Q: The target is a Pseudomonadota FMN-dependent NADH:quinone oxidoreductase: MKNILFLQCSPHGETSLGTQVAREVIERLRDAYPGVSVVVRDLAAEPLAPIAGDYAMAITGSRAFDDPAFSCSETLIAELERCDFLLVGTPMHNFTVPAALKLWIDYVLRIGRTFAGTPEGKVGLLKDRPALVLVRSGGVCTGPFARQPDFLTPYLRHALATIGIADTDFHYLEGVAPDAGQLAAFRRSVAASRALRSFHGESV

The starting binder is an antibody Fv: VH: EVQLVESGGGLVQPGGSLRLSCAASGFSVSDYAMHWVRQAPGKGLEWVGAILLAVDYINYADSVKGRFTISADTSKNTAYLQMNSLRAEDTAVYYCARDLTDDGIPILGYWGQGTLVTVSS VL: DIQMTQSPSSLSASVGDRVTITCRASQVIHKGLAWYQQKPGKAPKLLIYAAFLLNSGVPSRFSGSGSGTDFTLTISSLQPEDFATYYCQQTYSLPVTFGQGTKVEIK

The two are predicted to dock like this:
């Protein structure tokens, strides 16, 4: 492992339990891979500009890749291409990804650049890599006691698969104020995640 | 079945004009970018220009800008290449082509058989 | 404009040979590359797009690879019907540009 991209999506930043656990994952990976580079993209603290008409025209009109409208998109795609591990710390907002994460998705899913159109559908152009997604939900949306639907996992899994990232692993911490037992279980679930086991265990 | 049939080629004097047609079937010209590509005798492929009606987009190679005009008529499902101020170096087989998909990425998935334009005195 | 340079300009090979044609872009085009086959007196035919995706109906002996600026078309076992000229094309930006072509002759 050489490059981690961390998408920090919580408006609460470092006070979010999801963000805190994501930082713990990063420190574990730094200990296991001392030379690893970590890029933090804080979508809440440094919001992306909204999609504008010039971007919409460029993406539908087969614009040159050096079109200024694509500058933000290119920066984000380059960060993703360079990483071999994607870490996402996100709240659930209104049953799905927050607006800030959706905007990142809108810039990164780009026809001809990160996915190709075919007569049969879309094909991803990025190499696959592990993606670990840590979700904070105020309501219970998983298991037999779910009180609301979960559209975050199906949506984000599909969006990432569209660009070629199929190795996705989702972990939820539910409730406005989870207790110490819930937090401990969440930490154990994350520590045992498929994404982390894919990279661990090799001798240096 | 996607088909493209070019017509309107022939012999024309330098400085003259000619209009090529590309009759399309199996799809609507309003949905896909339509391209003109030419090939001089014994030479390689040269892109002439394209039209994508869905977003009012038209573009030309520098070698033909100001002399050639691309248009399309959705009622006839036909793309056109109007060639004015023709020169000897415009002598080529002219192909029309359609993008593979409707996403505007210029992957030339379907080609006509071409029509020969000869510019000679 | 993005210039596309093919190598070699021509080659001769025997049936069954592995043939490799290269294409270089003057700037990064990521995977925005297509390959075409043209037989004498015929229109070009799309073989490969997005650097590595085979178009429908193209035999599996054709493959494409590369990303960035350097790309390769490979014919794993040359057949008599593969006598043709091959062109690369960048699909990344306008104006559309082609390589100069590679003529493949069968001994």
């Amino acid at each position: 492992m050489k490059n981690i991209l961390f998408l920090q999506c919580s408006p609460h930043g470092e006070t979010s339990l999801g963000t805190q656990v994501a930082r713990e994952v990063i420190e574990r990976l730094r200990d296991a891979y001392p030379g690893v580079s970590v890029v933090v993209r804080d979508l809440a603290a440094e919001p992306l500009a909204p999609i504008a008409g010039d971007y919409a025209m460029a993406i539908t009109g087969s614009r040159a890749f050096d079109d200024p409208a694509f500058s933000c998109s290119e920066t984000l795609i380059a960060e993703l291409e360079r990483c071999d591990f994607l870490l996402v710390g996100t709240p659930m907002h209104n049953f799905t990804v927050p607006a800030a994460l959706k905007l990142w998705i809108d810039y990164v899913l780009r026809i001809g650049r990160t996915f190709a159109g075919t007569p049969e559908g879309k094909v991803g152009l990025l190499k696959d890599r592990p993606a670990l997604v840590l979700v904070r939900s105020g309501g219970v949306c998983t298991g037999p006691f779910a009180r609301q639907p979960d559209f975050l996992t199906p949506y984000l899994r599909h969006a990432l698969a569209t660009i070629g990232i199929a190795d996705t692993d989702f972990h939820y911490l539910e409730g406005v104020a989870p207790d110490a037992g819930q937090l401990a279980a969440f930490r154990r679930s994350v520590a045992a995640s498929r994404a982390l086991r894919s990279f661990h265990g090799e001798s240096v | 079945e996607v088909q493209l049939v070019e017509s309107g080629g022939g012999l024309v004097q330098p400085g003259g004009s000619l209009r090529l047609s590309c009759a399309a079937s199996g799809f609507s010209v309003s949905d896909y970018a339509m391209h003109w590509v030419r090939q001089a005798p014994g030479k390689g492929l040269e892109w002439v220009g394209a039209i994508l009606l869905a977003v009012d987009y038209i573009n030309y190679a520098d070698s033909v800008k100001g002399r050639f005009t691309i248009s399309a008529d959705t009622s006839k499902n036909t793309a056109y290449l109007q060639m004015n101020s023709l020169r000897a170096e415009d002598t080529a087989v002219y192909y029309c082509a359609r993008d593979l998909t409707d996403d505007g990425i210029p992957i030339l998935g379907y080609w006509g058989q071409g029509t020969l334009v000869t510019v000679s005195s | 404009d993005i210039q596309m340079t093919q190598s070699p300009s021509s080659l001769s090979a025997s049936v069954g040979d592995r043939v490799t044609i290269t294409c270089r872009a003057s700037q990064v085009i990521h995977k925005g590359l297509a390959w075409y086959q043209q037989k004498p007196g015929k229109a070009p035919k799309l073989l490969i797009y997005a650097a590595f995706l085979l178009n429908s109906g193209v035999p599996s002996r054709f493959s494409g690879s590369g990303s960035g600026t350097d790309f390769t078309l490979t014919i794993s076992s040359l057949q008599p019907e593969d006598f043709a000229t091959y062109y690369c094309q960048q699909t990344y930006s306008l104006p559309v540009t082609f390589g100069q072509g590679t003529k493949v002759e069968i001994k």

Where do they meet?

A: On a patch of target loops, strands and helical residues. Numbering runs sequentially along each chain, without an antibody scheme. In CDR-H3, heavy Leu100 touches target Pro119, heavy Thr101 meets Thr118 and Pro119, and heavy Asp103 and Ile105 rest against Ile111. The light chain reaches target Phe65, Arg113, Thr118, Val123 and Leu125. All structures and outcomes here are computed, and none has been checked by experiment.

Q: What does light L53A do?

A: It brings a large predicted loss. Light Leu53, in CDR-L2, lies against target Val123, and with alanine the complex has no reliable modelled arrangement. A methyl group probably cannot reach far enough to preserve that hydrophobic contact.

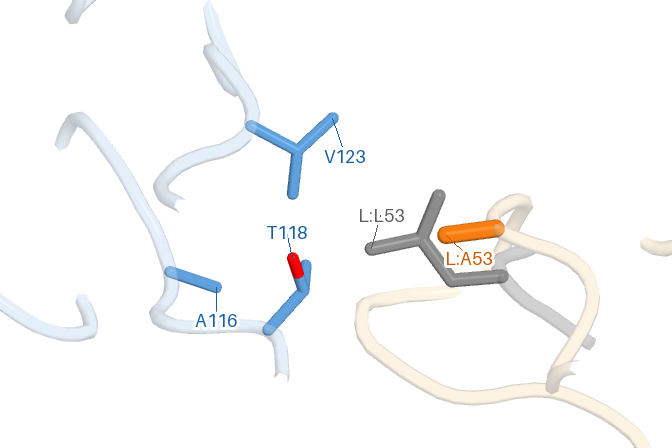
Light L53A near target Ala116, Thr118 and Val123, with the old side chain gray, the new one orange and target residues blue. The close-ups each come from a single predicted structure, whose polar contacts are dashed; the text counts only contacts that most of the models share.

Q: And light L53G?

A: The modelled interaction gets much weaker, and again the binder's placement is uncertain. Glycine leaves no side chain to cover target Val123 and may also loosen the loop. The parent sequence keeps leucine.

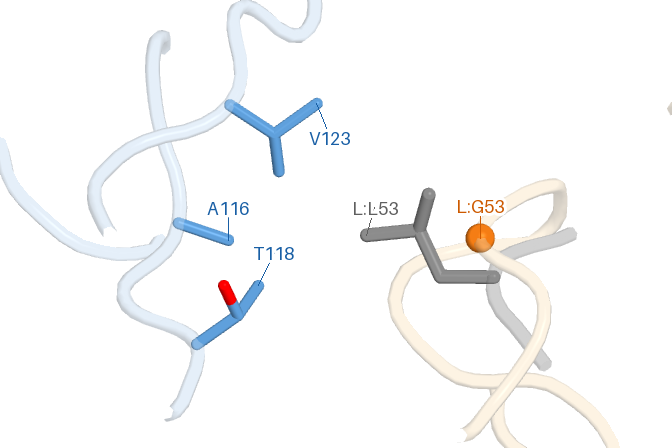
Light L53G beside target Ala116, Thr118 and Val123.

Q: How does light Y92M fare?

A: Predicted binding is essentially unchanged. Light Tyr92, in CDR-L3, leans on target Phe65, and methionine does the same. A flexible nonpolar chain seems able to stand in for the ring, but it offers no advantage, so tyrosine stays.

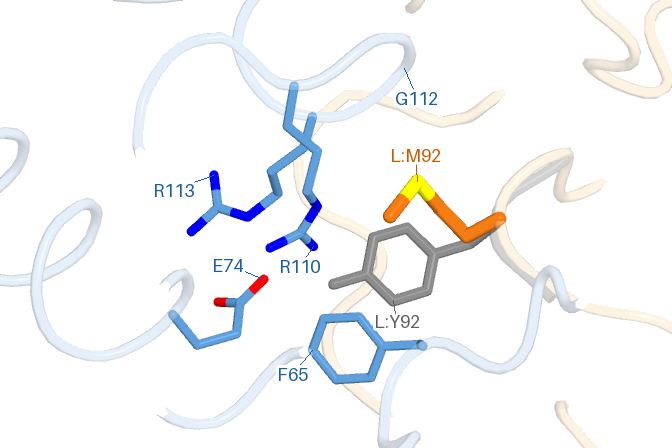
Light Y92M among target Phe65, Glu74, Arg110, Gly112 and Arg113.

Q: What about light Y92D?

A: This design is expected to be a far weaker binder, with no dependable position on the target. Aspartate is short and charged, a poor substitute for tyrosine against the ring of target Phe65. Repulsion from nearby target Glu74 may add to the cost.

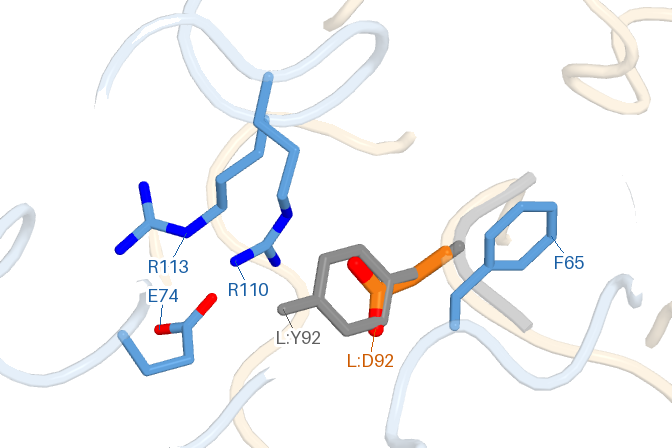
Light Y92D with target Phe65, Glu74, Arg110 and Arg113.

Q: Next door, what does light S93R do?

A: It makes little difference to predicted binding. Light Ser93 only grazes target Ala64 and Phe65, whereas arginine forms a salt bridge with target Asp66. The charges match, but shedding water and restraining a long side chain may cancel the benefit. The swap is not kept.

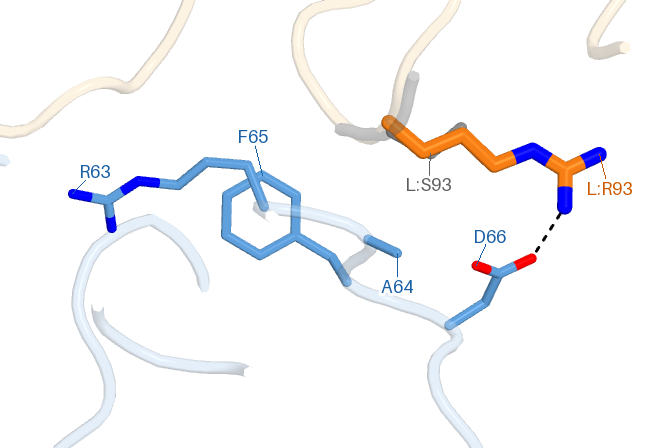
Light S93R alongside target Arg63, Ala64, Phe65 and Asp66.

Q: What happens with heavy P106T?

A: Predicted binding is sharply reduced. Heavy Pro106 has no persistent contact with the target, yet the threonine design cannot be placed with confidence. Direct contacts do not explain this. Proline restricts the backbone, so it may hold CDR-H3 in a shape that presents neighbours such as heavy Ile105.

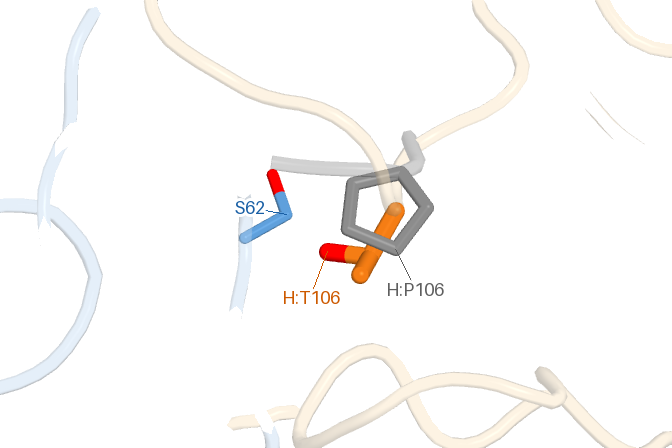
Heavy P106T, laid onto the earlier design's pose, near target Ser62.

Q: And light H30L?

A: That swap is expected to hurt badly. Light His30, in CDR-L1, both hydrogen-bonds to target Arg113 and lies against it, and with leucine no convincing complex emerges. Leucine supplies bulk but cannot hydrogen-bond through its side chain, which suggests that the polar ring matters here.

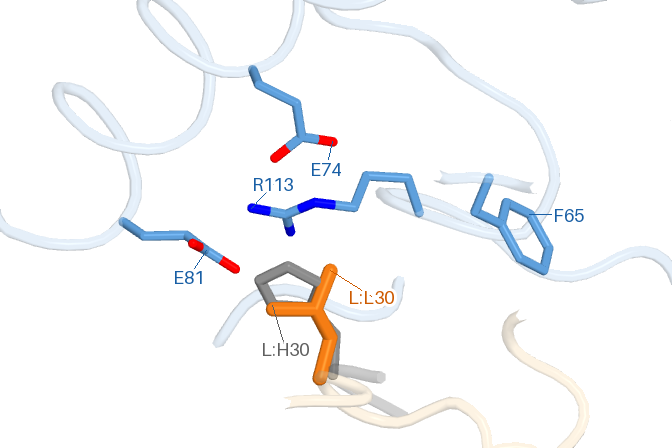
Light H30L with target Phe65, Glu74, Glu81 and Arg113.

Q: What does heavy G104P do?

A: The modelled interaction gets stronger. Heavy Gly104, in CDR-H3, makes no lasting target contact, while proline settles against target Thr60 and its backbone hydrogen-bonds to target Arg63. The ring adds nonpolar surface and probably stiffens the loop in a useful shape. This design becomes the parent sequence.

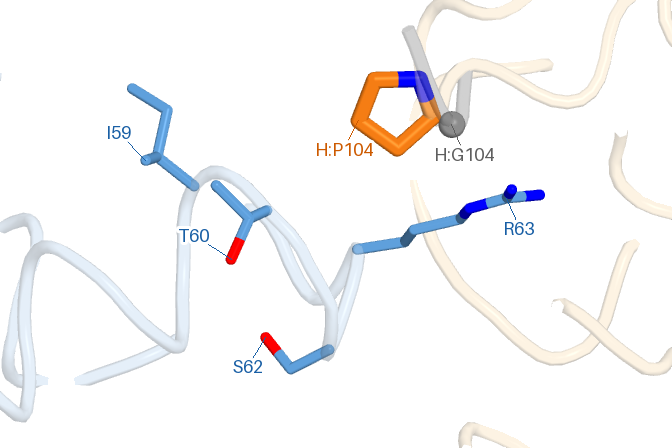
Heavy G104P beside target Ile59, Thr60, Ser62 and Arg63.

Q: How does light L53F compare with that parent sequence?

A: It gives a large predicted loss. Where light Leu53 meets target Val123, phenylalanine leaves the docking unresolved. Since alanine and glycine also fare badly, the spot seems to select for size and shape: those two are probably too small, and the rigid ring too bulky.

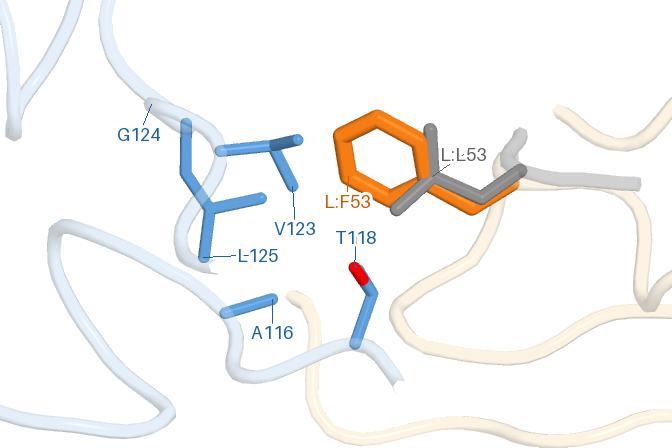
Light L53F near target Ala116, Thr118, Val123, Gly124 and Leu125.

Q: What about heavy D103E?

A: Predicted binding is reduced. Heavy Asp103, in CDR-H3, rests on target Ile111, and glutamate keeps that contact while adding a salt bridge to target Lys122. The contacts alone do not account for the loss. The longer chain may cost more to order or may disturb the loop, and aspartate stays.

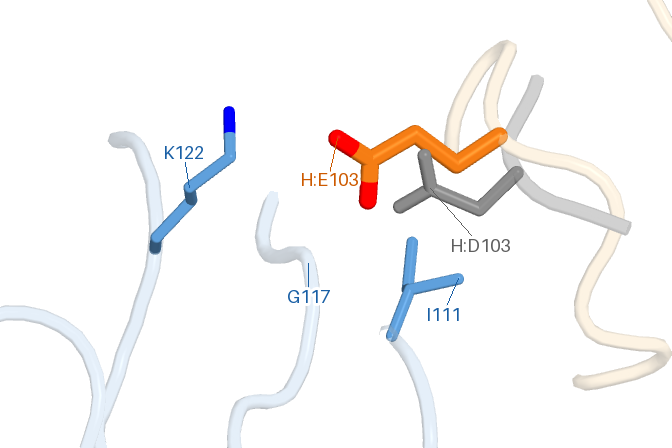
Heavy D103E with target Ile111, Gly117 and Lys122.

Q: And light S93D?

A: The design is expected to be a weaker binder. In the current parent sequence, light Ser93 brushes target Arg63 through Asp66, while aspartate skims only Phe65 and Asp66. Placing a negative charge beside target Asp66 is a plausible cause, consistent with arginine being tolerated here.

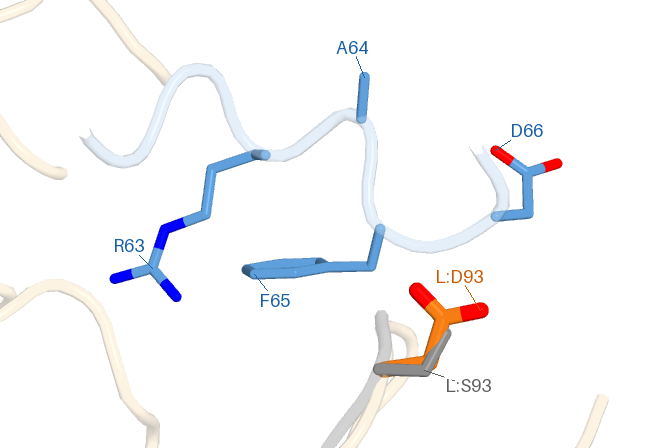
Light S93D alongside target Arg63, Ala64, Phe65 and Asp66.

Q: What comes of light L94R?

A: A predicted gain. Light Leu94, in CDR-L3, sits against target Arg63, whereas arginine hydrogen-bonds to the backbone of target Gly61. A long hydrogen-bond donor probably suits the exposed carbonyls of this target loop better than leucine does. The swap joins heavy G104P in the parent sequence.

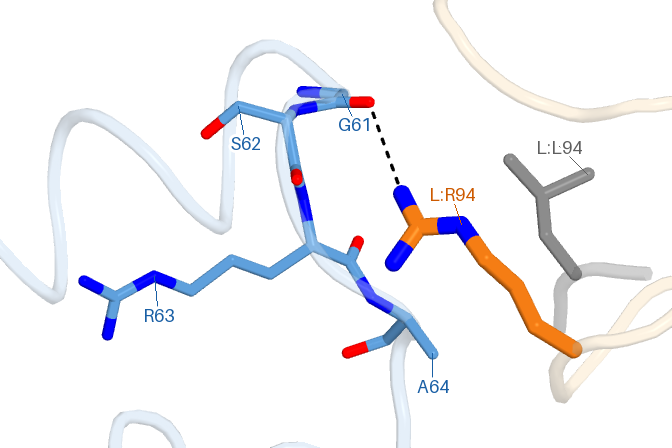
Light L94R beside target Gly61, Ser62, Arg63 and Ala64.

Q: What does light Y49K do?

A: The modelled interaction gets far weaker. Light Tyr49 is a framework residue lying against target Thr118, and lysine still touches that residue. Elsewhere, heavy Val55 gains a contact with target Ser62, and light Lys31 loses its close fit against target Leu125. A thin, charged chain may replace the broad ring poorly and let the binder shift. Tyrosine is retained.

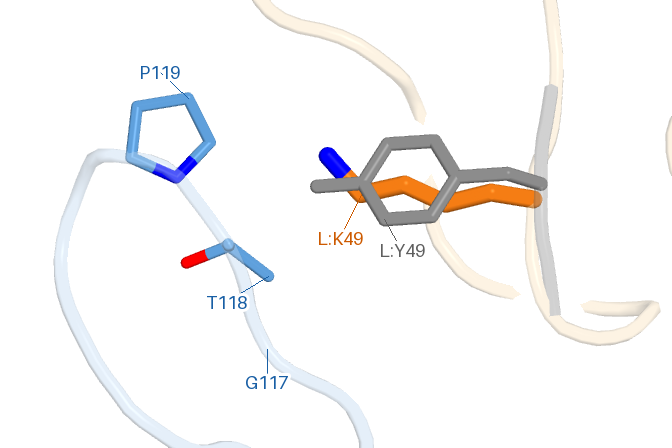
Light Y49K near target Gly117, Thr118 and Pro119.

Q: How about light Y92K?

A: Predicted binding stays about level. In this parent sequence, light Tyr92 touches target Phe65 and Asp66 and makes a backbone-to-backbone hydrogen bond with Phe65. Lysine keeps only the nonpolar contact with Phe65. Taken with methionine and aspartate, this suggests that a long hydrocarbon stretch is enough, even with a positive tip. The parent sequence is unchanged.

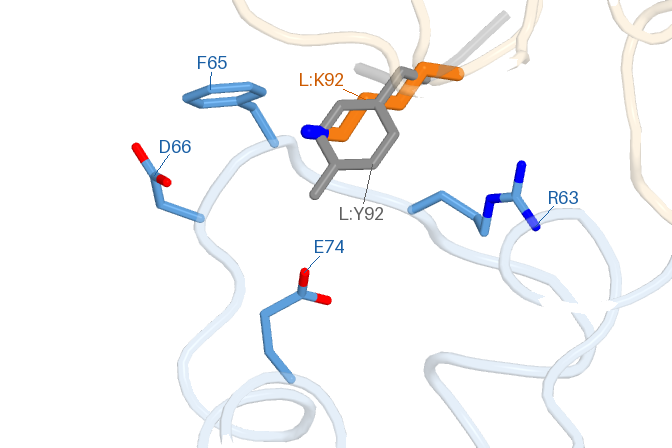
Light Y92K among target Arg63, Phe65, Asp66 and Glu74.

Q: And light R94K?

A: It is expected neither to help nor to hurt appreciably. Lysine makes the same kind of hydrogen bond to the target Gly61 backbone as light Arg94. Either long, positive donor appears to serve, and arginine remains.

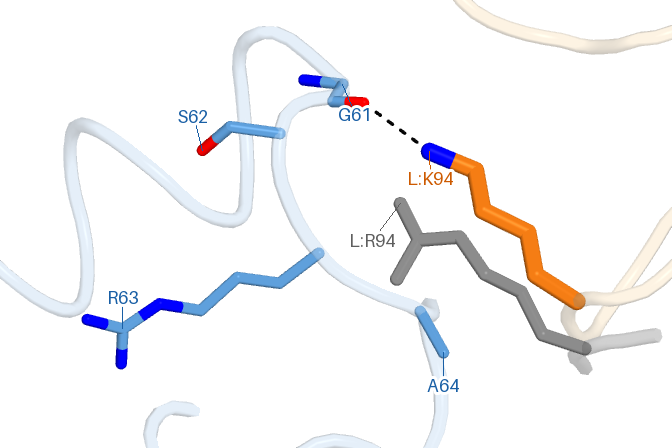
Light R94K beside target Gly61, Ser62, Arg63 and Ala64.

Q: What does heavy D99N do?

A: Predicted binding is improved, and the swap is carried forward. Neither aspartate nor asparagine at this CDR-H3 position holds a stable target contact. Elsewhere, heavy Val55 picks up target Ser62, while light Lys31 loses its close fit against target Leu125 and light Tyr92 loses its contact with target Phe65. These shifts do not explain the gain, since the first two also accompany light Y49K. Removing the charge may alter the loop's shape or electrostatics.

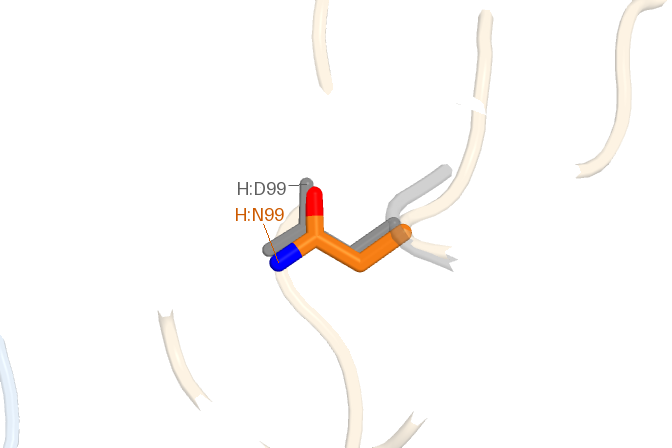
Heavy D99N, with no target residue close enough to be drawn.

Q: Which design is best overall?

A: The one carrying heavy D99N/G104P and light L94R. It is expected to be a much stronger binder than the start, and its interface is modelled with confidence.

Its sequence is: VH: EVQLVESGGGLVQPGGSLRLSCAASGFSVSDYAMHWVRQAPGKGLEWVGAILLAVDYINYADSVKGRFTISADTSKNTAYLQMNSLRAEDTAVYYCARNLTDDPIPILGYWGQGTLVTVSS VL: DIQMTQSPSSLSASVGDRVTITCRASQVIHKGLAWYQQKPGKAPKLLIYAAFLLNSGVPSRFSGSGSGTDFTLTISSLQPEDFATYYCQQTYSRPVTFGQGTKVEIK

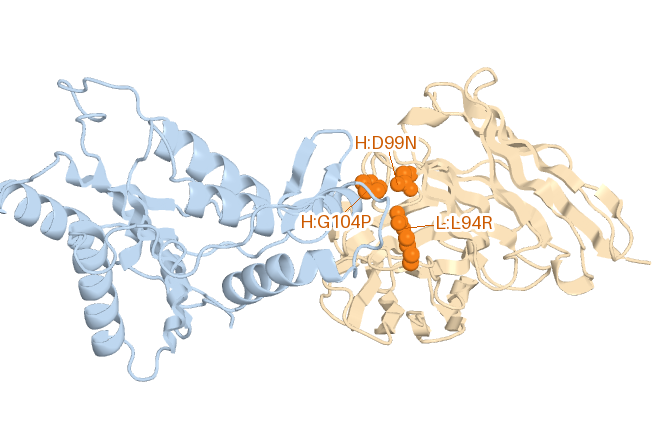
The whole final complex, with the target pale blue, the binder pale orange and side chains that differ from the start as orange spheres.

Q: What does this target want from a binder?

A: On the light chain, the predictions favor leucine at 53 against target Val123, histidine at 30 to hydrogen-bond with Arg113, and tyrosine at 49 against Thr118. Position 92 accepts an aromatic or long side chain near target Phe65 and Asp66. A small polar residue suffices at 93, where serine ends up hydrogen-bonded to Asp66, and 94 prefers a long, positive donor for the target backbone around Gly61. Light Lys31 and Phe52 hold target Leu125, though neither is varied.

On the heavy chain, the predictions favor proline at 104 against target Thr60 and Gly61, proline at 106, aspartate at 103 beside Ile111, and neutral asparagine at 99. Other heavy contacts are also unvaried: Leu100 and Thr101 cover the target's Thr118 and Pro119 patch, Ile105 meets Phe65, Ile111 and Gly112, and Leu52, Val55 and Tyr57 of CDR-H2 line Thr60 to Ser62.

The predictions argue against shrinking or enlarging light Leu53, placing aspartate at light 92 or 93, putting leucine at light 30 or lysine at light 49, and trading heavy Pro106 for threonine. Nor is a new salt bridge reason enough for a swap, since neither light S93R nor heavy D103E improves predicted binding.